This site on bacterial methylmalonyl-CoA epimerase poses a problem of mixed chemistry. Nonpolar side chains lie among histidines, acids and bases, so a binder has to cover the greasy patches without stranding polar groups away from water. All structures and binding effects described here come from computation, and none has been measured.

Target sequence: MEVTKIAHIGIAVADLEATKKFYTDVLGLKVDHEETLEDMKVAFVPVGETNLELIQSTTPDGVIAKYVAKKGEGIHHIAYEVTDISSALEEMKQKGAKLVDEVPRDGAHGMKVAFVHPKSSYGVLTELVCKE

Starting minibinder, 93 residues: SNMSKQEKKEKYLKGKADQMLAALDNLDLDAGIEVLRGIAVKDKFRAIQFFSKAYSEHSNKPRSEFATFLGMLLDEAMELEEKDRRRKLGINQ

Predicted complex (target, then binder):
């Protein structure tokens, strides 16, 4: 298994506008673009090869708002890019990791993806991604 | 039907996974957690595995929303598994 980079970090936040100012004004980063979907708002902040995804629910009943209410703001998950996701999953399984996805599945933009149980990653929901 | 015991259990758990997916699609996340709570402790993780596959095959919900709800299901399952472990050991309750 070869992990080549952190592809993205998902960050659950209560107030996206306030959170963006830390990244832009204090860290000097740039928001590449933002998306507003029915249920959530996302700001994308590239840092080298990694894309930070700052995520807020649009309503108090949304999934991100419920997560923040239960868990607080912070890193929700980390996605690692690997060169061969099927081989990576088999190797992780042999090493005793609990895999949510034992077989790669289709993700966005022609990527293959798989999730690892947070117990195996000591509390951080972990995603593997691979270019097709 | 001549289905094996394992095949019958997987059909049952796939049905529960579809109920969790419907809860996500309808933004009725408490209903999804309640479906999970109704599954035997030893089988909750397998149901979550089927839920993740069902999302990939049948949902158009954004990845970030799915990942968040997946995380919530996994956390709930871990809490219930730990409660069950403590109850069975009897010495840490």

Each variant is compared with its parent, the best design up to that point.

Y55K+S56K is predicted to weaken binding greatly. In the parent's helix 3, Ser56 rests against target Arg105 and Tyr55 just grazes it. Two lysines could plausibly repel that arginine, but the variant cannot be placed reliably on the target, so its contacts are unknown. The starting design stays.

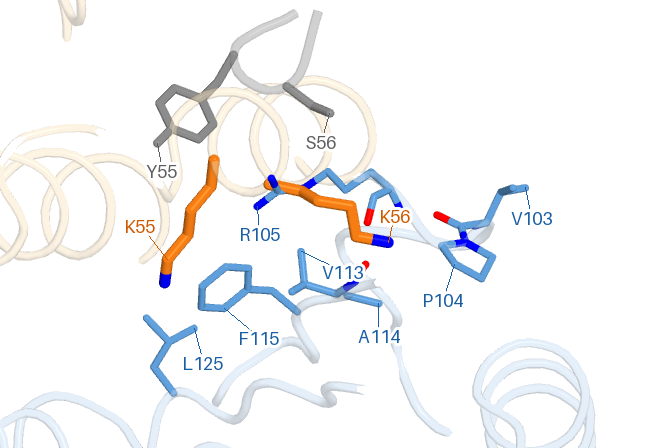
Y55K+S56K overlaid on the parent's pose near target Arg105 and Phe115, with old side chains gray, new ones orange and target residues blue. Only one of the repeated predictions is pictured each time, with dashes for its possible hydrogen bonds; the text follows the consensus of the predictions, so the two can differ.

E10D+D18F+S56G+S64I ranks far higher and becomes the parent. In binder helix 4, Ser64 touches target Met40 and Ile55, whereas isoleucine reaches Val42, Phe44 and Ile55. Binder Gly56 largely lets go of target Arg105, and positions 10 and 18 in helix 1 make no lasting contact before or after. Better nonpolar packing at 64 is a reasonable guess, but the four effects cannot be separated.

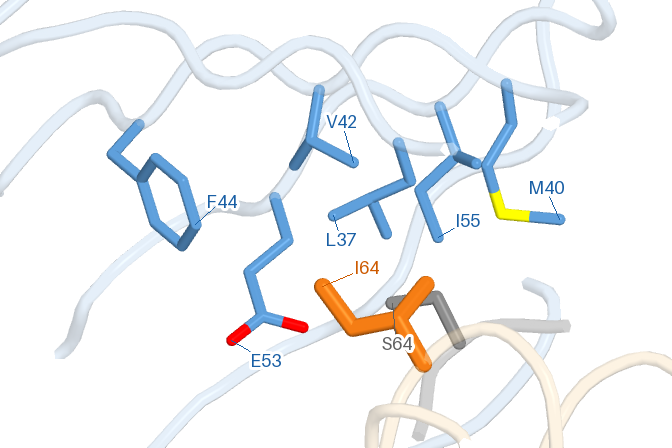
S64I beside target Met40, Val42, Phe44 and Ile55.

With F45T+I64W+T68M+M72I, the modelled interaction gets much weaker. Binder position 45, in helix 3, loses target Lys98, Val100 and His117, and the pose shifts. Along helix 4, Trp64 moves to target His76, His77 and Phe115, Met68 to Phe115 and Leu125, and Ile72 to Val100, His117 and Pro118. Tryptophan may be too bulky for the original arrangement, though any of the mutations could contribute.

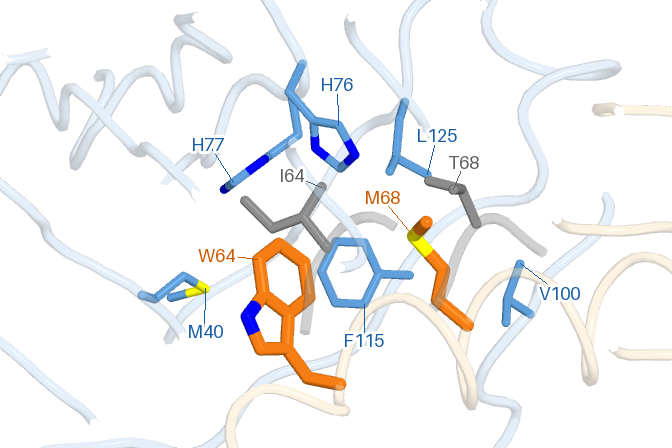
I64W and T68M near target His76, His77, Phe115 and Leu125, with the parent overlaid on the new pose.

F45L+I64E is predicted to be harmless, but offers no gain and is not kept. Binder Leu45 retains only target His117, while Glu64 lies against target Met40 and Ile55, close to the like-charged Glu53. The contacts do not explain this tolerance, which cautions against assuming that position 64 must be hydrophobic.

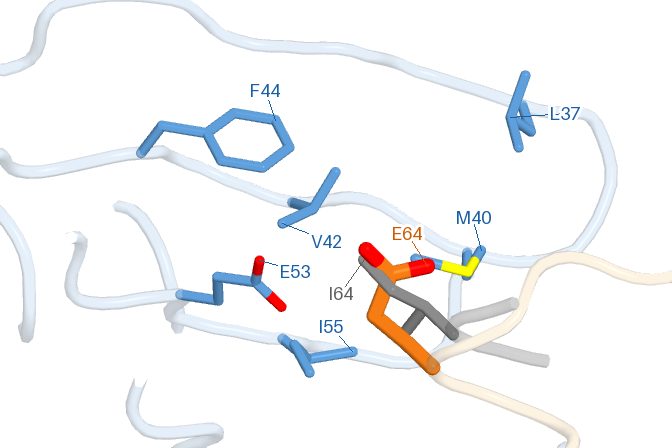
I64E among target Met40, Glu53 and Ile55.

F45Y+I64Y ranks far lower. Both tyrosines gain hydrogen bonds, Tyr45 to the backbone of target Leu99 and Tyr64 to target Glu53, but the salt bridge from binder Asp30 to target Lys66 disappears. Accommodating the larger side chains may cost more than the new bonds repay.

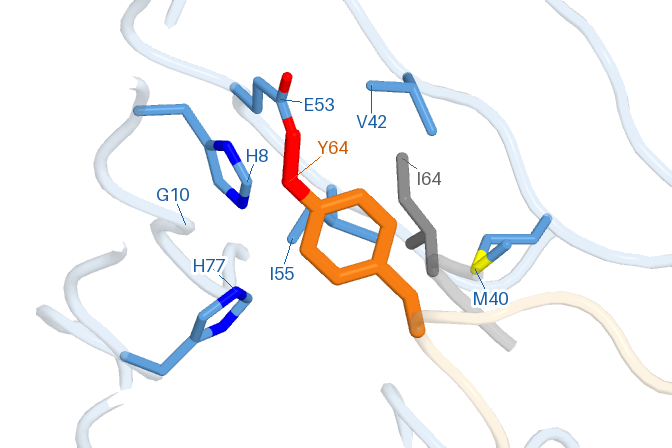
I64Y with target Met40, Val42, Glu53, Ile55 and His77.

Q49M+E65F+L70F+E76L is predicted to be very harmful, and no dependable pose emerges. In the parent, Gln49 and Glu65 hydrogen-bond to the target backbone at Leu99 and Glu38 respectively, Glu76 pairs with target Lys70, and Leu70 sits on target Val100 and Phe115. The replacement side chains cannot make those polar links, which may account for part of the loss.

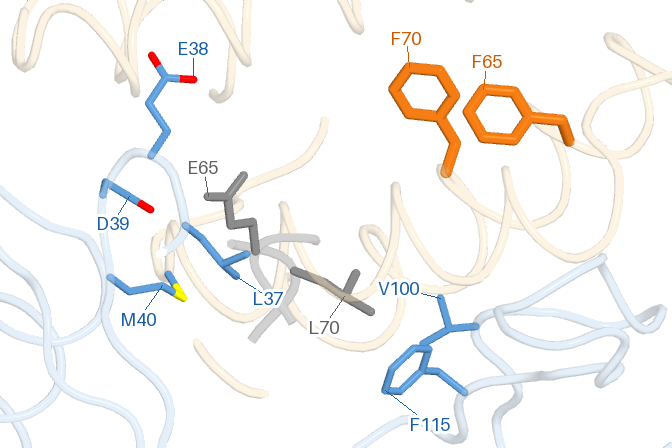
E65F and L70F overlaid on the parent's pose near target Glu38, Met40, Val100 and Phe115.

L70F alone ranks far worse. The ring keeps target Val100 and Phe115 and adds Leu125, but its helix 4 neighbours lose contacts: Ala67 with target Phe115, and Leu74 with target Val100. The likely reading is that leucine fits here, while phenylalanine props the helix away from the surface.

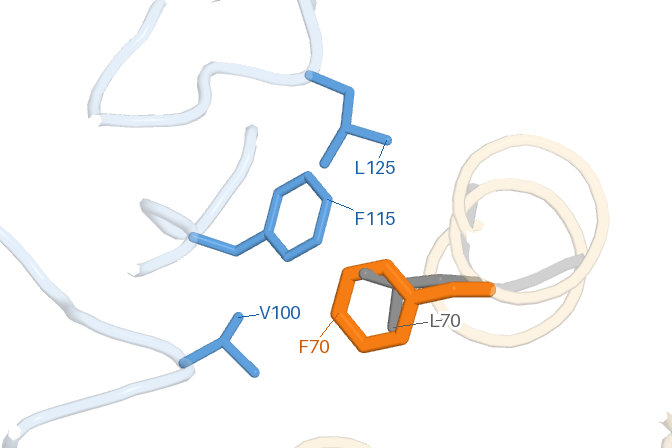
L70F against target Val100, Phe115 and Leu125.

P62Y+I64N+E79Y+E81V is predicted to weaken binding. In the binder's loop, Tyr62 keeps target Leu37 and adds Met40. Binder Asn64 hydrogen-bonds to target Glu53 but gives up Val42 and Phe44, position 79 loses its salt bridge to target Lys70, and position 81 stays out of contact. No single mutation can be blamed.

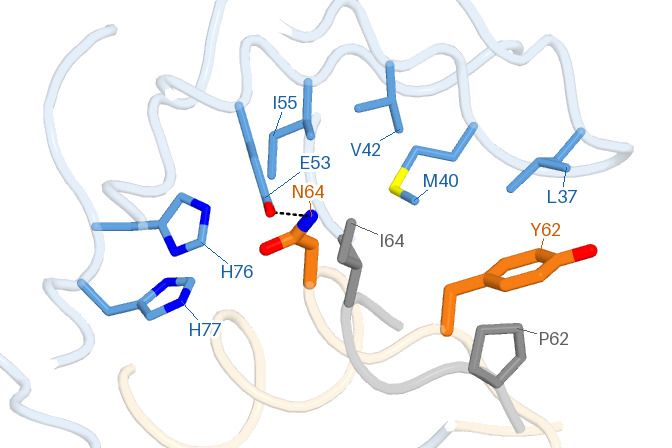
I64N and P62Y near target Leu37, Met40, Glu53 and Ile55.

F66A ranks lower than the parent. Binder Phe66, in helix 4, lies against target Arg105 and Phe115, and alanine reaches neither. An aromatic face suits both a guanidinium group and another ring, so losing it probably explains the drop.

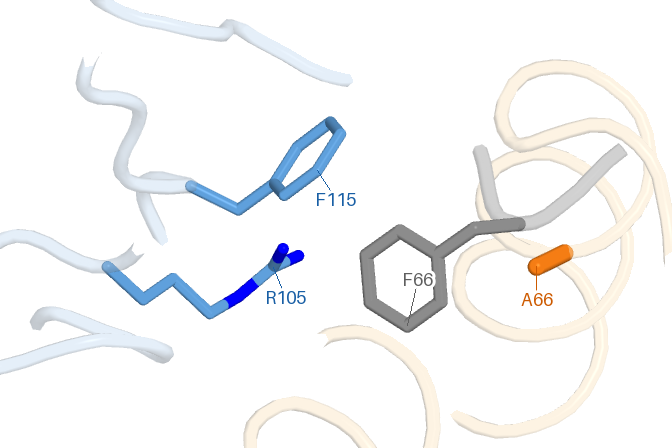
F66A beside target Arg105 and Phe115.

R63E+G71N is predicted to strengthen binding, and both helix 4 mutations are carried forward. Binder Arg63 engages target His8 and Glu53, whereas glutamate pairs with target Arg105 despite the nearby Glu127. Binder Gly71 hardly reaches target His76 and Leu125, but asparagine touches both and hydrogen-bonds to the backbone and side chain of His76. Either change could supply the gain.

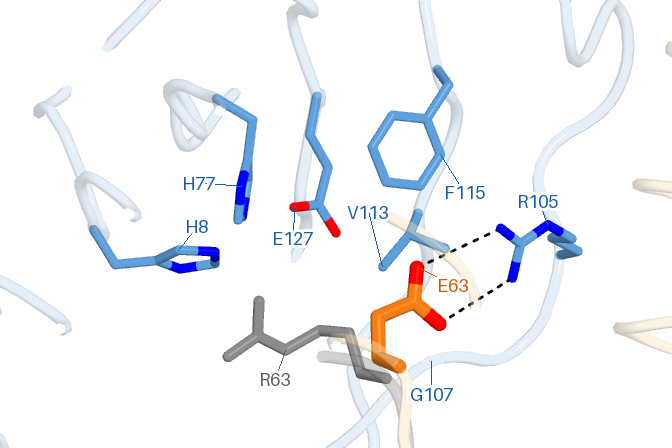
R63E among target His8, Arg105 and Glu127.

With E65L, the modelled interaction gets stronger, and this variant becomes the parent. Binder Glu65 touches target Met40 but holds a negative charge near Asp39. Leucine keeps Met40 and adds target Val63, so it probably helps by both relieving repulsion and extending nonpolar contact.

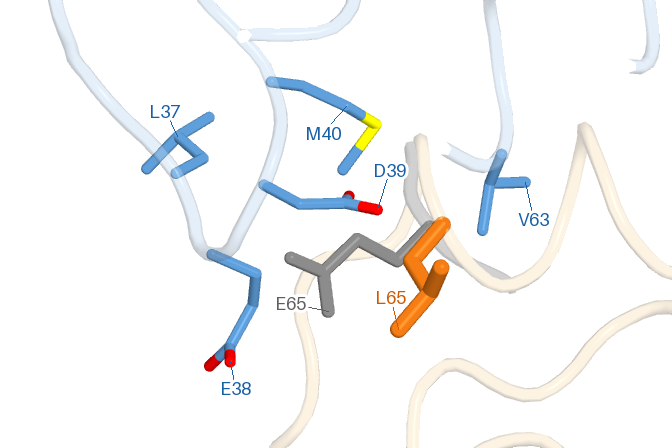
E65L near target Asp39, Met40 and Val63.

L27V+L29S+F45M+I64V ranks worse. Binder Val27 still touches target Glu38 and Asp39, and Val64 still touches target Met40 and Ile55. Position 29, in binder helix 2, trades target Lys66 for Val63, and Met45 loses target Lys98. Several small losses of packing may be adding up.

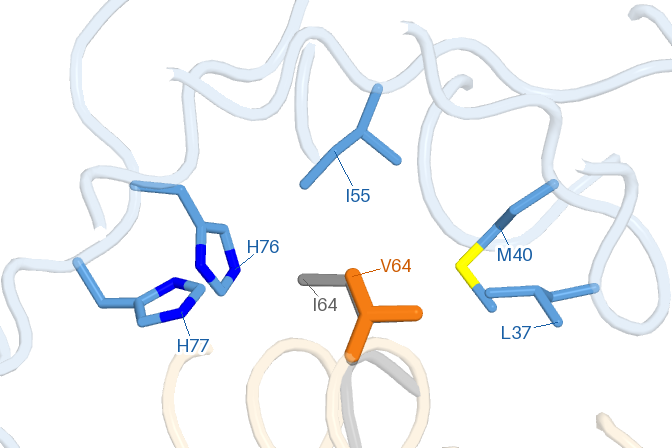
I64V beside target Met40 and Ile55.

I64P leaves the ranking essentially unchanged, so isoleucine stays. Proline contacts target Leu37 and Met40 instead of Met40 and Ile55. It often disrupts helices, but position 64 lies in the first turn of binder helix 4, where proline is usually easier to accommodate.

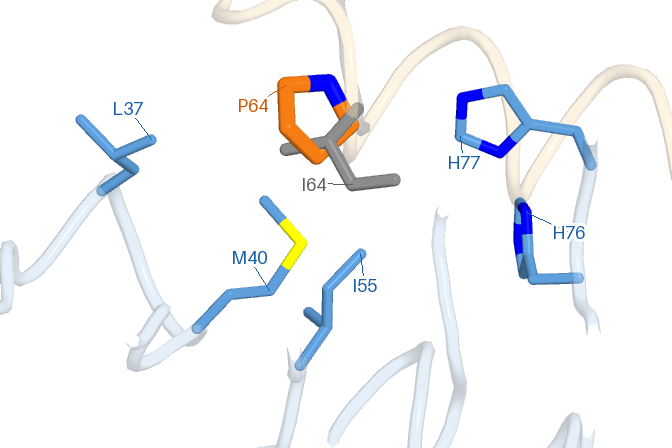
I64P with target Leu37, Met40 and Ile55.

F45Q+S52N is predicted to weaken binding sharply, leaving no trustworthy pose. The parent's Phe45 covers target Lys98, Val100 and His117, while its Ser52 hydrogen-bonds to target Asp101 and Arg105. Making one polar and lengthening the other may undo the hold of helix 3, though their shares are unknown.

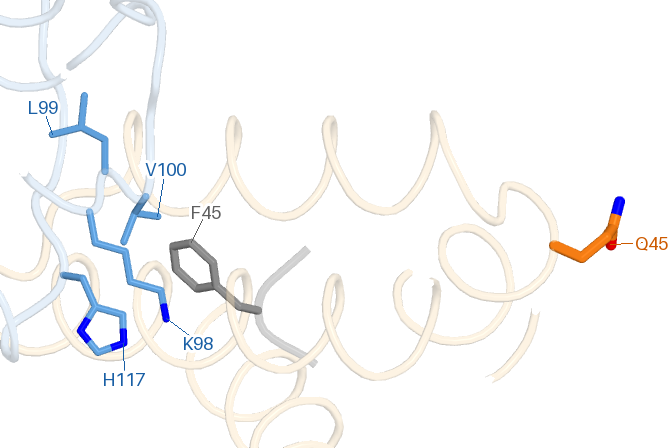
F45Q overlaid on the parent's pose near target Lys98, Val100 and His117.

D30W+M72V is predicted to be harmful. Binder Asp30, in helix 2, forms a salt bridge with target Lys66, which tryptophan only brushes. Binder Val72 keeps target Tyr67 and Lys70 but lacks methionine's contact with Lys71. The lost charge pair and the shorter reach are both plausible causes.

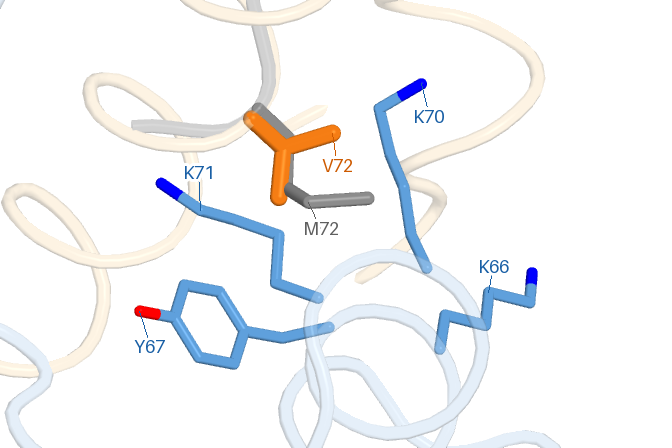
M72V beside target Tyr67, Lys70 and Lys71.

L27N ranks level with the parent and is not adopted. This binder loop position exchanges packing against target Glu38 and Asp39 for a hydrogen bond to Asp39, apparently an even trade at an acidic edge.

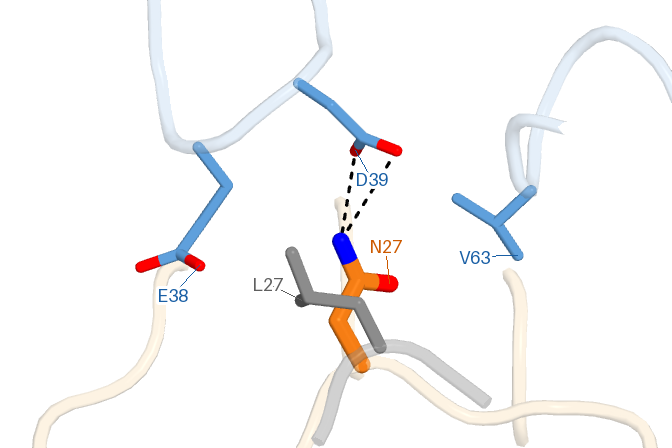
L27N near target Glu38 and Asp39.

T68F+N71G is predicted to be harmless, and the parent stands. Binder Phe68 loses threonine's hydrogen bond to target His76 but touches the target's Ala12, Ile55, Ile64, Tyr67 and His76. Binder Gly71 gives up hydrogen bonds to target Lys71 and the His76 backbone. New packing might offset those losses, or the bonds might be worth little.

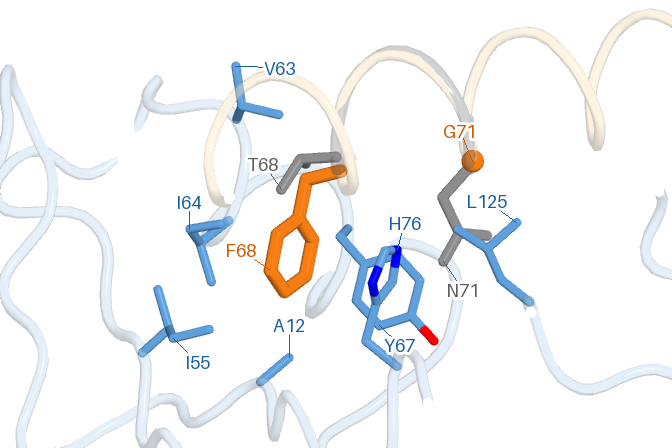
T68F+N71G among target Ala12, Ile55, Tyr67, His76 and Leu125.

N71G by itself also ranks about the same, and asparagine is retained. Glycine makes only a glancing contact with target Leu125, so asparagine's hydrogen bonds seem to add little, perhaps because they merely replace bonds to water. This points toward R63E as the source of the earlier paired gain, although the parent has since changed at position 65.

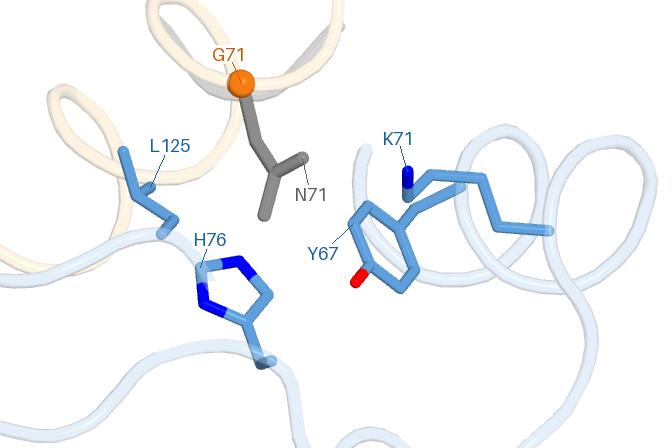
N71G near target Tyr67, Lys71, His76 and Leu125.

With Y55R+E63Q+L65F+M72E, the modelled interaction gets far weaker. Binder Arg55 puts a positive charge where tyrosine rests on target Arg105, and Gln63 loses the salt bridge to that same arginine. Binder Phe65 trades target Val63 for Leu37 and Glu38, while Glu72 keeps only target Tyr67. Poorer electrostatics around Arg105 is a likely contributor, though it is not isolated.

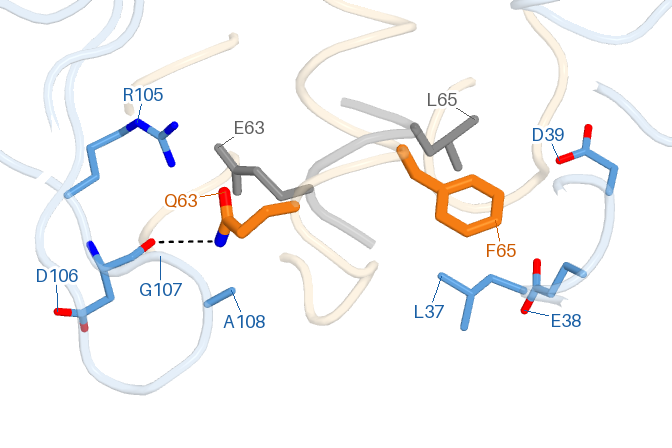
E63Q and L65F near target Leu37, Glu38, Arg105 and Gly107.

The best design overall carries E10D+D18F+S56G+R63E+S64I+E65L+G71N. It ranks far higher than the start, and its interface is predicted with confidence.

Final sequence: SNMSKQEKKDKYLKGKAFQMLAALDNLDLDAGIEVLRGIAVKDKFRAIQFFSKAYGEHSNKPEILFATFLNMLLDEAMELEEKDRRRKLGINQ

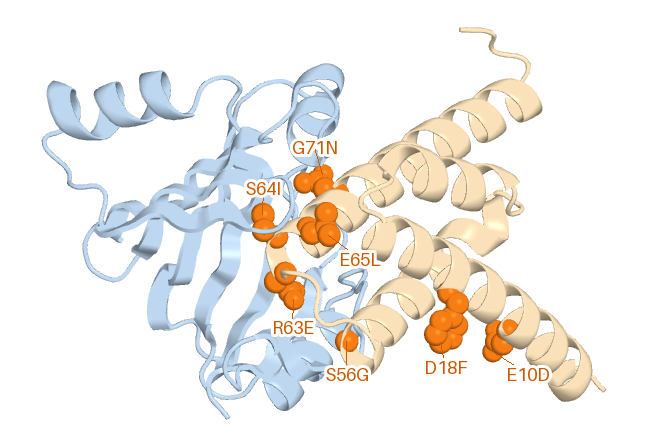
The final complex, with the target pale blue, the binder pale orange and side chains that differ from the start as orange spheres.

The predictions favor a binder that lays helix 4 across the target's nonpolar patches with side chains of the appropriate size. The clearest preferences are leucine at 65 against target Met40 and Val63, phenylalanine at 66 against target Arg105 and Phe115, and leucine at 70 against target Val100 and Phe115. Combined mutations give less direct support for acids at binder positions 63 and 30, facing target Arg105 and Lys66 respectively, and for methionine at 72. They also suggest keeping a sizeable hydrophobe at 45 and the hydrogen bonds of Gln49 and Ser52 in helix 3.

Binder positions 27, 68 and 71 have some freedom, and 64 accepts isoleucine, proline or, alongside F45L, glutamate. The predictions argue against glutamate at 65, trimming 66 to alanine and enlarging 70 to phenylalanine. More tentatively, they disfavor large aromatics at 64 and positive charges beside target Arg105.